Biochemist: A phenylalanine on a helix, with other phenylalanines close by, marks this site on the BRCT domain of human DNA ligase 4.

The target sequence is: SPLSMFRRHTVYLDSYAVINDLSTKNEGTRLAIKALELRFHGAKVVSCLAEGVSHVIIGEDHSRVADFKAFRRTFKRKFKILKESWVTDSIDKCELQEENQYLI

The starting nanobody is: QVQLQESGGGLVQAGGSLRLSCAASGFIFSISDMGWYRQAPGKEREFVAWIDSGGDTKYADSVKGRFTISRDNAKNTVYLQMNSLKPEDTAVYYCARLELSGYGFRFYWGQGTQVTVSS

This is the structural model for those sequences.
Amino acid sequence: SPLSMFRRHTVYLDSYAVINDLSTKNEGTRLAIKALELRFHGAKVVSCLAEGVSHVIIGEDHSRVADFKAFRRTFKRKFKILKESWVTDSIDKCELQEENQYLI
Amino acid sequence: QVQLQESGGGLVQAGGSLRLSCAASGFIFSISDMGWYRQAPGKEREFVAWIDSGGDTKYADSVKGRFTISRDNAKNTVYLQMNSLKPEDTAVYYCARLELSGYGFRFYWGQGTQVTVSS
């Protein structure tokens, strides 16, 4: 079901640019809308990178990918790091897309 | 402005020892988690050692028993004692601080110090 396509996903959206005032004025709103879209389709969207996070979603700025990889190795986490287009494409097609082509 | 300055790198023969230091400023050191990472040419940066604000430590399997991370909160300094060095330990070593917030995290990295272990 499209309403439950993300039901097994605990998602962390990278908000670093917003928190540090490095983003455009509307980026905070965009991230809030993305969180609502994910929740509407069954995801648990969290505000901290806790042990239960399964997916980290990165927007167009990939400069922080290395930091997420360092975090994952340091704390022995297993989350996948995916391009935001995985979420967008899945919703647009009403079908959860295969992750491998979106992995970072 | 967060600043991390590594020192103590150099050329050493296999079996030898080095002590790296990282002088920290621009943040409250005593409540911060700190670590050491290293990067050899053509390889990804890898985890070496970690020390949290309470003094608890973690180590990569490849350095356990040979390397010791420690901190001196009075001097705002984190150390890496490296014993029984091997050519495989050759890399640029980076001091790191992890900043956590309710909405994210950020690593701060030093400029690195070169460690070269000759056979």
């Amino acid at each position: 079901s499209p309403l439950s396509m993300f039901r097994r996903h605990t998602v962390y959206l990278d908000s670093y640019a917003v928190i540090n005032d490095l983003s455009t004025k509307n980026e905070g709103t965009r991230l809030a809308i993305k969180a609502l879209e994910l929740r509407f389709h069954g995801a648990k969207v969290v505000s901290c990178l806790a042990e239960g996070v399964s997916h980290v979603i990165i927007g167009e700025d990939h400069s922080r990918v290395a930091d997420f990889k360092a975090f994952r190795r340091t704390f022995k986490r297993k989350f996948k790091i995916l391009k935001e287009s995985w979420v967008t494409d899945s919703i647009d097609k009403c079908e959860l897309q295969e992750e491998n082509q979106y992995l970072i | 402005q967060v600043q991390l300055q590594e020192s103590g790198g150099g050329l050493v023969q296999a079996g030898g020892s080095l002590r790296l230091s990282c002088a920290a400023s621009g943040f409250i050191f005593s409540i911060s988690d700190m670590g050491w990472y290293r990067q050899a040419p053509g390889k990804e940066r890898e985890f070496v050692a970690w020390i949290d604000s309470g003094g608890d430590t973690k180590y990569a399997d490849s350095v356990k028993g040979r390397f010791t991370i420690s901190r001196d909160n009075a001097k705002n300094t984190v150390y890496l004692q490296m014993n029984s060095l091997k050519p495989e330990d050759t890399a640029v070593y980076y001091c790191a601080r992890l900043e956590l917030s309710g909405y994210g995290f950020r690593f701060y990295w030093g400029q690195g110090t070169q460690v070269t272990v000759s056979s």

How do they meet?

Structural biologist: All structures and binding effects here are computed, and nothing is measured. Numbering runs sequentially along each chain, without an antibody scheme. The binder's framework, CDR2 and CDR3 cover the target helix bearing Phe68, Phe71 and Phe75, and CDR3 also reaches target Tyr12 and Tyr16.

Biochemist: What happens with binder Trp50 to Val, in CDR2?

Structural biologist: Trp50 rests against target Thr74 and Phe75. The design ranks far worse than the start. No reliable pose emerges, perhaps because valine is too short to cover that end of the helix.

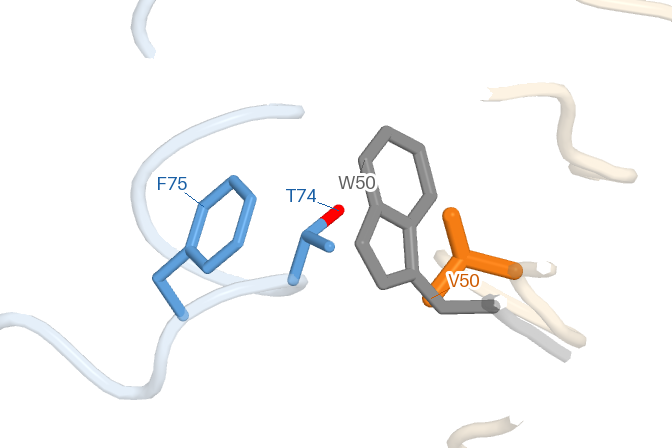
Trp50 to Val, with the old side chain gray, the new one orange, and target Thr74 and Phe75 blue. Here and below, any dashes link polar atoms that lie close in one sampled model; a bond that most other predictions lack is treated as absent in the text.

Biochemist: And Tyr103 to His, Arg106 to Trp and Phe107 to His, in CDR3?

Structural biologist: Tyr103 touches target Tyr12 and Ser47, Arg106 meets target Tyr16, and Phe107 covers target Asp67, Ala70 and Phe71. The calculation strongly disfavors the combination, leaving its placement uncertain. Polar histidine may suit the helix poorly, but any of these swaps could be responsible.

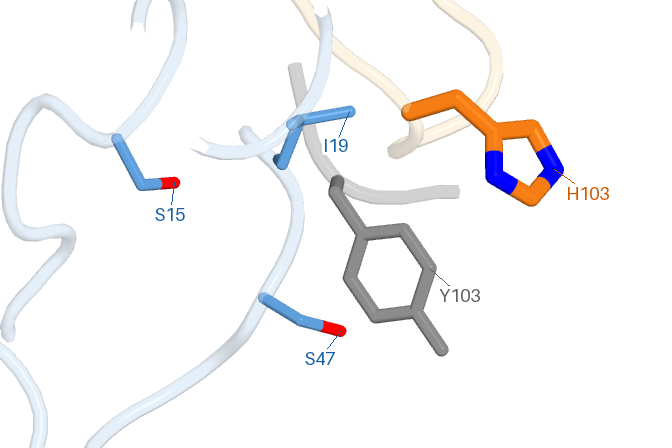
Tyr103 to His, beside target Ser15, Ile19 and Ser47.

Biochemist: What about Phe105 to Lys?

Structural biologist: This CDR3 ring sits among target Leu49, Asp67, Phe68 and Phe71. The swap is expected to reduce affinity sharply. There is no dependable pose; burying a charge in that largely hydrophobic patch is probably costly.

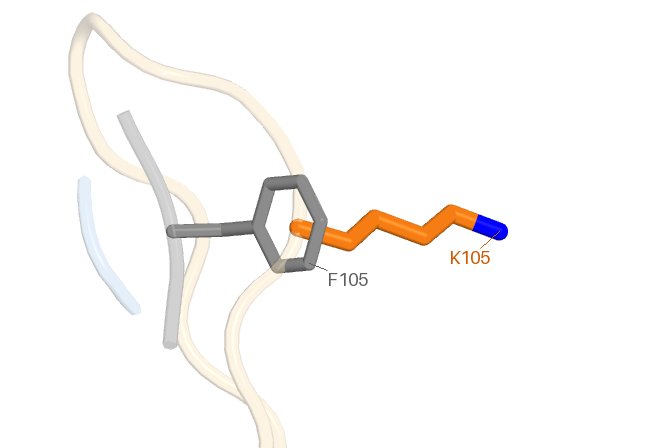
Phe105 to Lys, with the old binder laid onto the new pose and no target residue close enough to draw.

Biochemist: How does Leu98 to Trp fare?

Structural biologist: Leu98, early in CDR3, contacts target Phe75. The design scores far below the start, which remains the working design. The complex is poorly defined, and I suspect the fused rings are too bulky here.

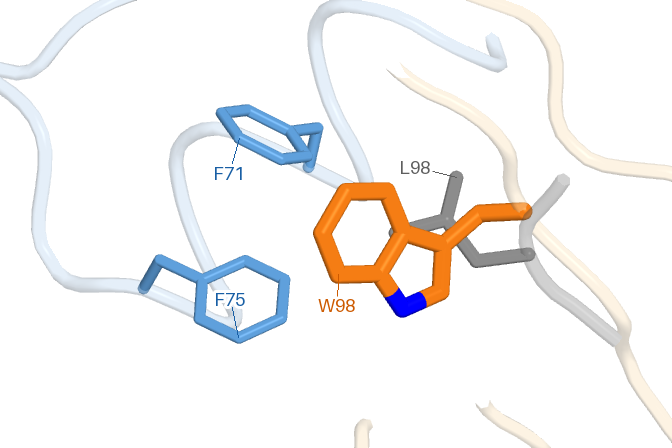
Leu98 to Trp, with target Phe71 and Phe75.

Biochemist: What of Asp33 to Glu in CDR1, with Leu100 to Arg in CDR3?

Structural biologist: Neither old residue holds a steady contact. The pair is predicted to improve binding greatly, and this becomes the working design. Glu33 only grazes target Phe75, Arg100 brushes target Phe71 and Phe75, and binder Lys58 now leans on Phe75 too. Better enclosure of that ring may help, though such light contacts hardly explain so large a gain.

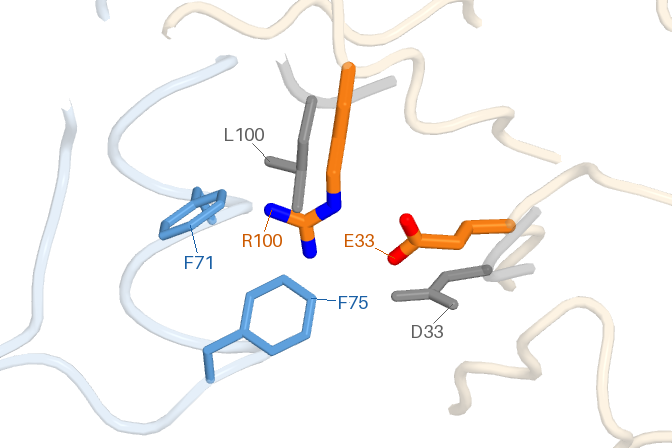
Leu100 to Arg and Asp33 to Glu, near target Phe71 and Phe75.

Biochemist: And Met34 to Leu, Gly102 to Arg and Phe105 to Pro?

Structural biologist: Met34 in CDR1 and Gly102 in CDR3 lack stable contacts, while Phe105 occupies the hydrophobic patch and makes a backbone hydrogen bond to target Arg64. This ranks better, so all three swaps carry forward. Pro105 keeps that bond and still meets target Leu49, Phe68 and Phe71. Binder Arg102 and Tyr103 gain backbone hydrogen bonds to target Ser15, while Leu34 stays uninvolved. Proline may stiffen the loop usefully, but its share is not isolated.

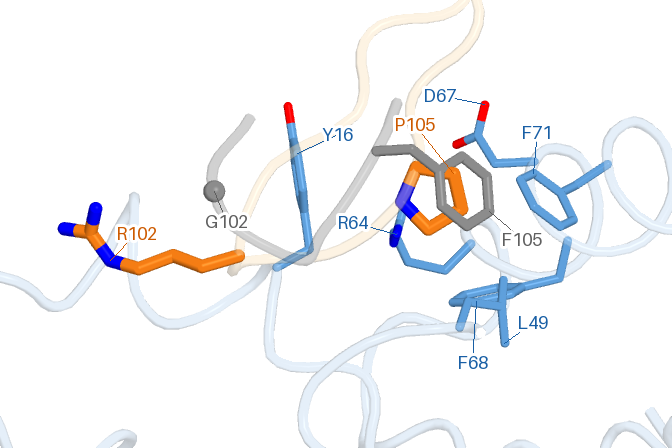
Phe105 to Pro and Gly102 to Arg, with target Tyr16, Leu49, Arg64, Phe68 and Phe71.

Biochemist: What comes of Trp50 to Leu with Leu98 to Tyr?

Structural biologist: Trp50 covers target Thr74 and Phe75, and Leu98 now touches target Phe71 and Phe75. The pair scores slightly below the working design and is dropped. Tyr98 reaches both rings, while Leu50 retains only target Phe75. Preserved hydrophobic cover probably limits the cost.

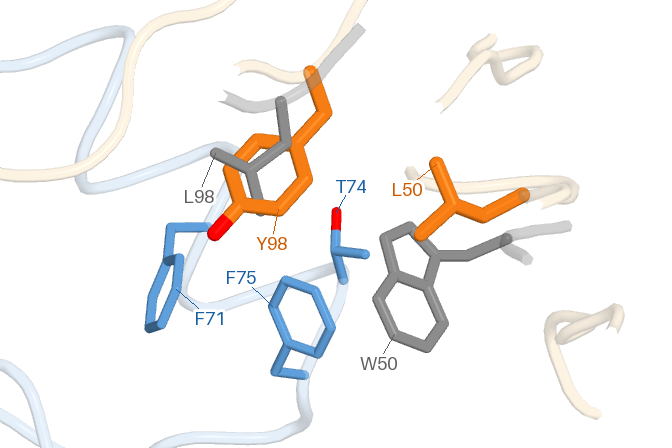
Leu98 to Tyr and Trp50 to Leu, beside target Phe71, Thr74 and Phe75.

Biochemist: And Ile28 to Thr?

Structural biologist: Ile28, in CDR1, has no lasting contact with the target. The ranking hardly moves, and isoleucine stays. Threonine makes none either, which probably explains the indifference.

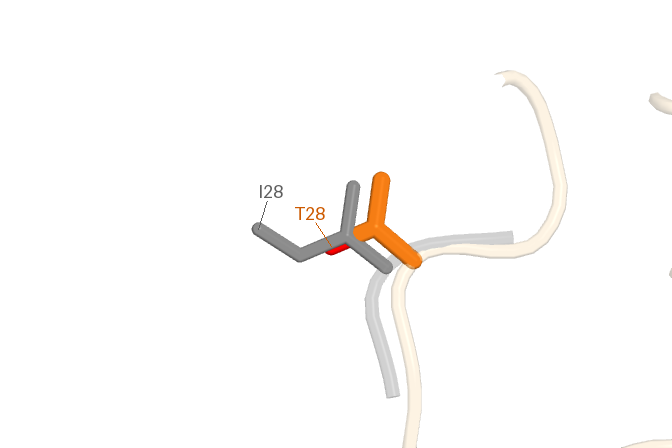
Ile28 to Thr, with no target residue near enough to draw.

Biochemist: What does Gly104 to Tyr do?

Structural biologist: This CDR3 glycine hydrogen-bonds through its backbone to target Tyr12. The swap is predicted to impair binding severely. Tyr104 lies against target Tyr16 and Ile19 instead, and binder Leu98 and Arg100 lose their packing against target Phe71. A large side chain seems to force the loop to rearrange.

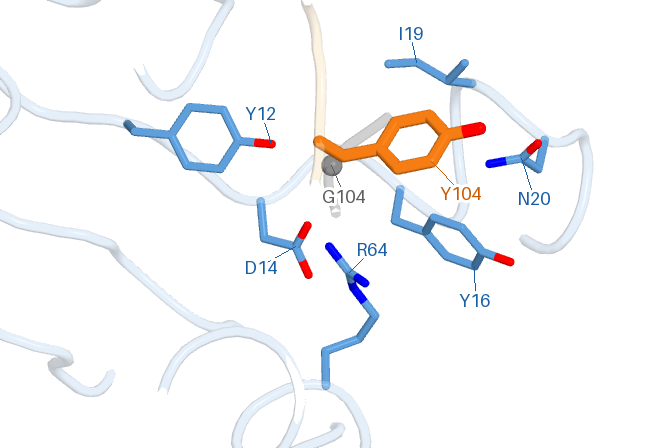
Gly104 to Tyr, among target Tyr12, Asp14, Tyr16, Ile19, Asn20 and Arg64.

Biochemist: How about Ser101 to Thr?

Structural biologist: Ser101, in CDR3, has no regular partner on the target. Threonine ranks slightly better and joins the working design. It touches target Ile19, plausibly through its extra methyl group, and binder Trp109 settles against target Ala70.

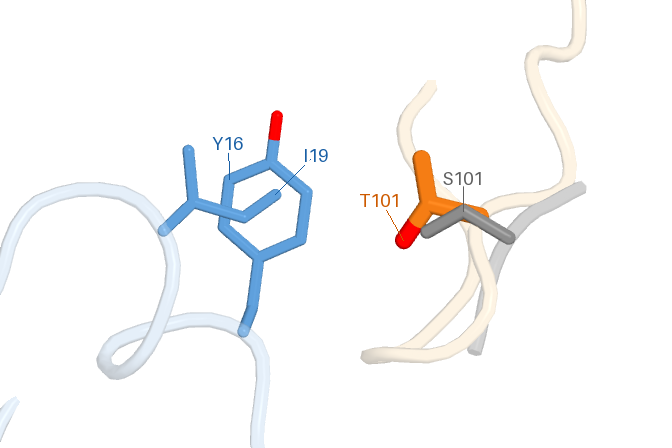
Ser101 to Thr, near target Tyr16 and Ile19.

Biochemist: And Trp50 to Met, Leu98 to Val and Phe107 to Thr?

Structural biologist: Together the old residues line the target helix from Asp67 to Phe75. The design ranks far worse and has no trustworthy pose. Shrinking them all at once likely removes too much nonpolar surface.

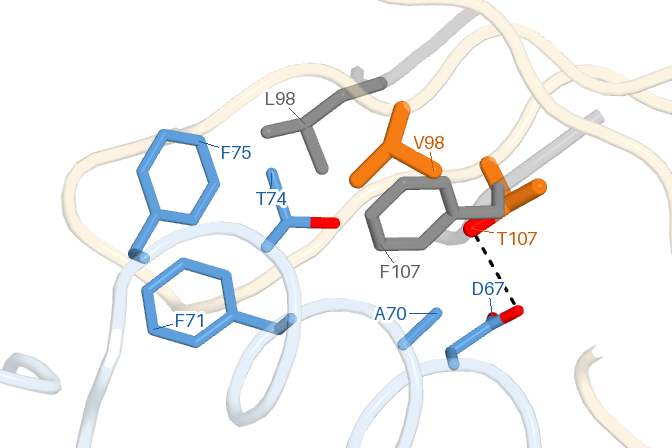
Phe107 to Thr and Leu98 to Val, along target Asp67, Ala70, Phe71, Thr74 and Phe75.

Biochemist: What about Thr101 to Glu?

Structural biologist: Thr101 rests on target Ile19. Glutamate is expected to reduce affinity greatly. It finds no steady partner, and binder Trp50 and Lys58 lose contact with target Thr74 and Phe75, respectively. A carboxylate probably suits the isoleucine's surroundings less than a small neutral group does.

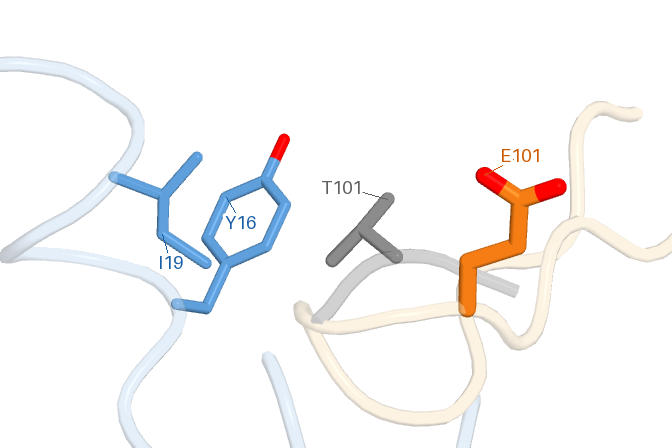
Thr101 to Glu, near target Tyr16 and Ile19.

Biochemist: And Pro105 to Tyr with Arg106 to Lys?

Structural biologist: Pro105 sits in the hydrophobic patch, and Arg106 lies against target Tyr16. This pair is heavily disfavored by the calculation, with no convincing placement. Tyrosine may crowd the patch or bury its hydroxyl, although lysine could contribute too.

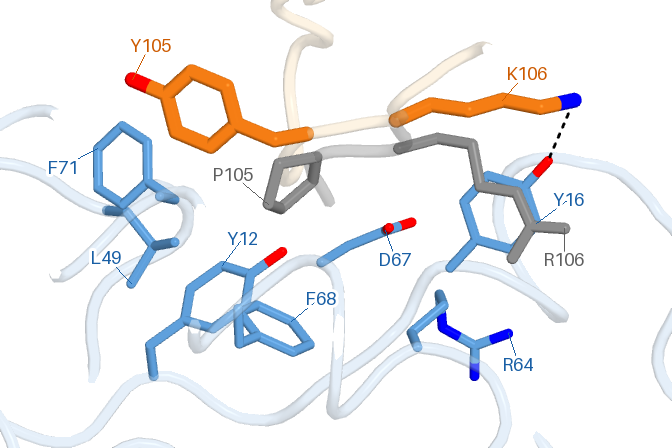
Pro105 to Tyr and Arg106 to Lys, with target Tyr16, Leu49, Phe68 and Phe71.

Biochemist: What happens with Arg102 to Gly and Tyr103 to Gly?

Structural biologist: Arg102 only skims target Ser15 and Ser47. Tyr103 makes backbone hydrogen bonds with target Ser15 and Tyr16 and lies against target Val18 and Ile19. The design scores about level, so the working design stands. The backbones of Gly102 and Gly103 bond to target Asn20 and Arg64, respectively, which may offset the losses.

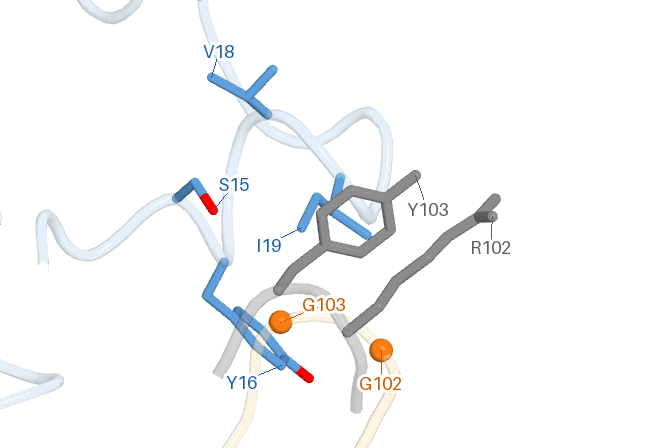
Tyr103 to Gly and Arg102 to Gly, beside target Ser15, Tyr16, Val18 and Ile19.

Biochemist: And Arg102 to Thr, Tyr103 to Ser and Arg106 to His?

Structural biologist: The old residues gather around target Ser15 and Tyr16. This set scores far below the working design. Thr102 makes only glancing contacts, while Ser103 and His106 hydrogen-bond to target Arg64. Since glycines are tolerated at binder positions 102 and 103, losing arginine's contact with target Tyr16 is a plausible but unproven cause.

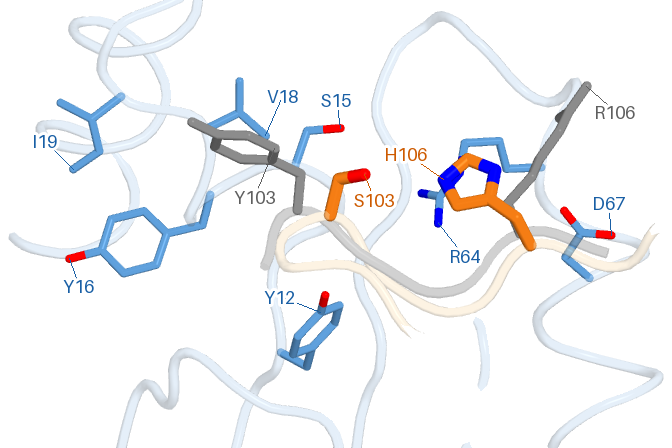
Tyr103 to Ser and Arg106 to His, with target Ser15, Tyr16, Ile19 and Arg64.

Biochemist: How do Lys58 to Leu and Thr101 to Ser compare?

Structural biologist: Lys58, in CDR2, touches target Phe75, and Thr101 touches target Ile19. Predicted binding is essentially unchanged, and neither swap is kept. Ser101 loses its contact, but Leu58 still meets the ring, suggesting that lysine's hydrocarbon stretch matters more there than its charge.

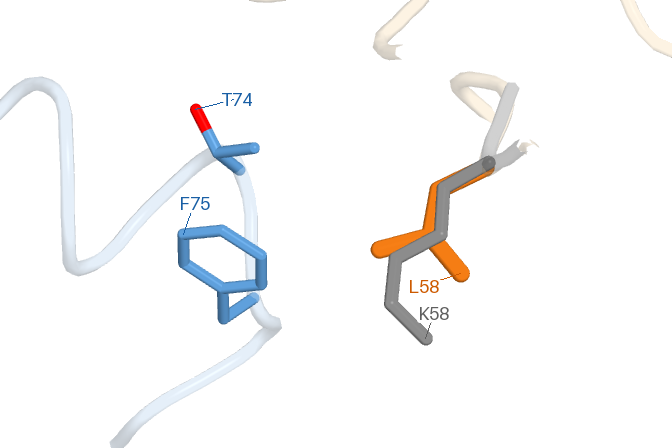
Lys58 to Leu, beside target Thr74 and Phe75.

Biochemist: What of Trp50 to Gly, Pro105 to Asp and Phe107 to His?

Structural biologist: Between them, the old side chains cover target Phe68, Phe71 and Phe75. The calculation strongly disfavors this design and cannot place it reliably. Removing a ring and adding polar groups probably undermines the hydrophobic interface.

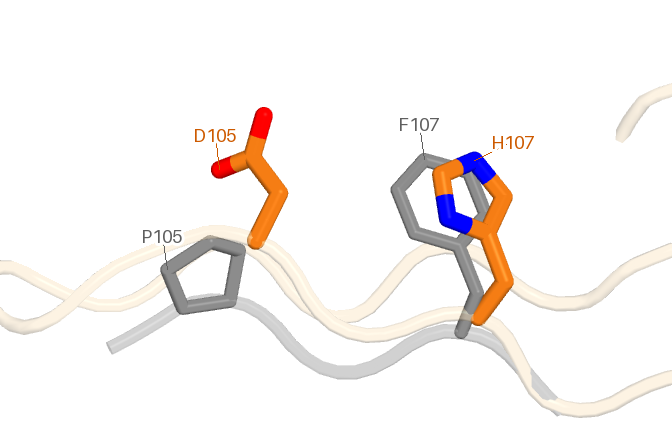
Pro105 to Asp and Phe107 to His, with the old binder overlaid on the new pose and no target residue within drawing range.

Biochemist: And Ile31 to Asn with Pro105 to Phe?

Structural biologist: Ile31, in CDR1, has no steady contact, and Pro105 meets target Leu49, Phe68 and Phe71. The pair ranks far worse. Asn31 stays uninvolved and Phe105 keeps proline's partners, but binder Asp61 loses its salt bridge to target Lys76, and binder Lys58 leaves target Phe75. Proline may help position the binder, though an indirect effect of asparagine remains possible.

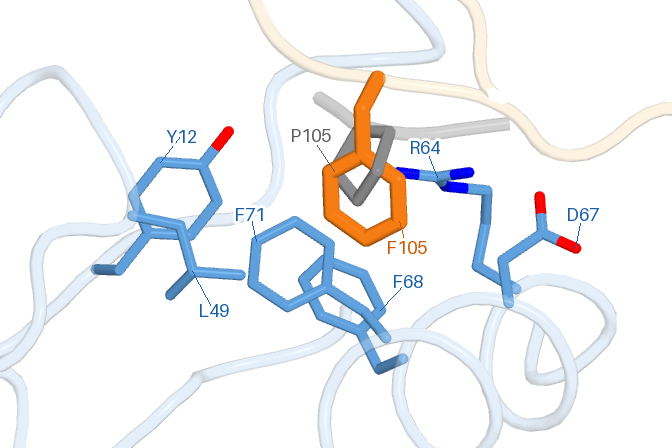
Pro105 to Phe, among target Tyr12, Leu49, Arg64, Asp67, Phe68 and Phe71.

Biochemist: What about Ile31 to Arg, Thr101 to Ser and Phe107 to Tyr?

Structural biologist: Ile31 lacks a partner, Thr101 touches target Ile19, and Phe107 covers target Asp67, Ala70 and Phe71. These swaps are predicted to impair binding. Arg31 gains no contact, Ser101 merely brushes target Tyr12 and Ile19, and Tyr107 keeps the old ring's partners. Binder Trp109 leaves target Ala70, but the contacts single out no cause.

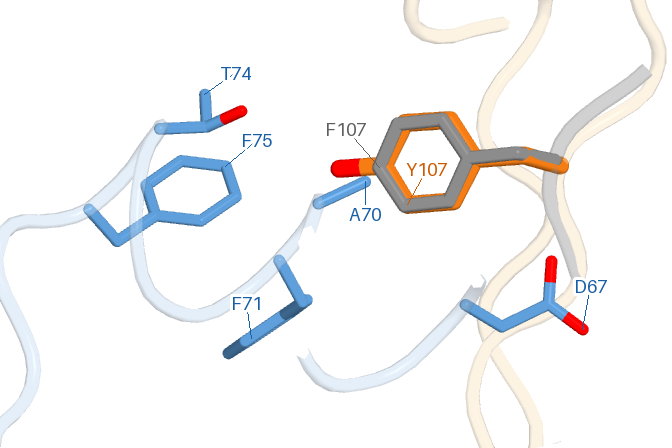
Phe107 to Tyr, along target Asp67, Ala70, Phe71, Thr74 and Phe75.

Biochemist: Which design is best overall?

Structural biologist: The one carrying Asp33 to Glu, Met34 to Leu, Leu100 to Arg, Ser101 to Thr, Gly102 to Arg and Phe105 to Pro. It ranks far better than the start, with a confidently predicted interface.

Its sequence is: QVQLQESGGGLVQAGGSLRLSCAASGFIFSISELGWYRQAPGKEREFVAWIDSGGDTKYADSVKGRFTISRDNAKNTVYLQMNSLKPEDTAVYYCARLERTRYGPRFYWGQGTQVTVSS

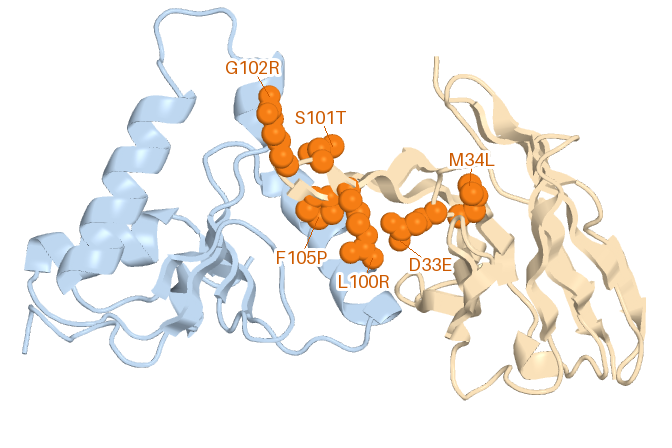
The whole final complex, with the target pale blue, the binder pale orange, and side chains that differ from the start as orange spheres.

Biochemist: So what does this target want from a binder?

Structural biologist: The predictions favor nonpolar cover for its helical phenylalanines: a large hydrophobic residue at binder position 50, leucine at 98, proline at 105 and phenylalanine at 107. Binder Glu33 and Arg100 are favored as a pair near target Phe75. Toward target Tyr16 and Ile19, the preference is for a small neutral residue at binder position 101, glycine at 104 and probably arginine at 106, while 102 and 103 can manage with backbone bonds. Several of these preferences rest on combined swaps. The clearest things to avoid in the binder are valine at 50, tryptophan at 98, glutamate at 101, bulk at 104 and charge at 105.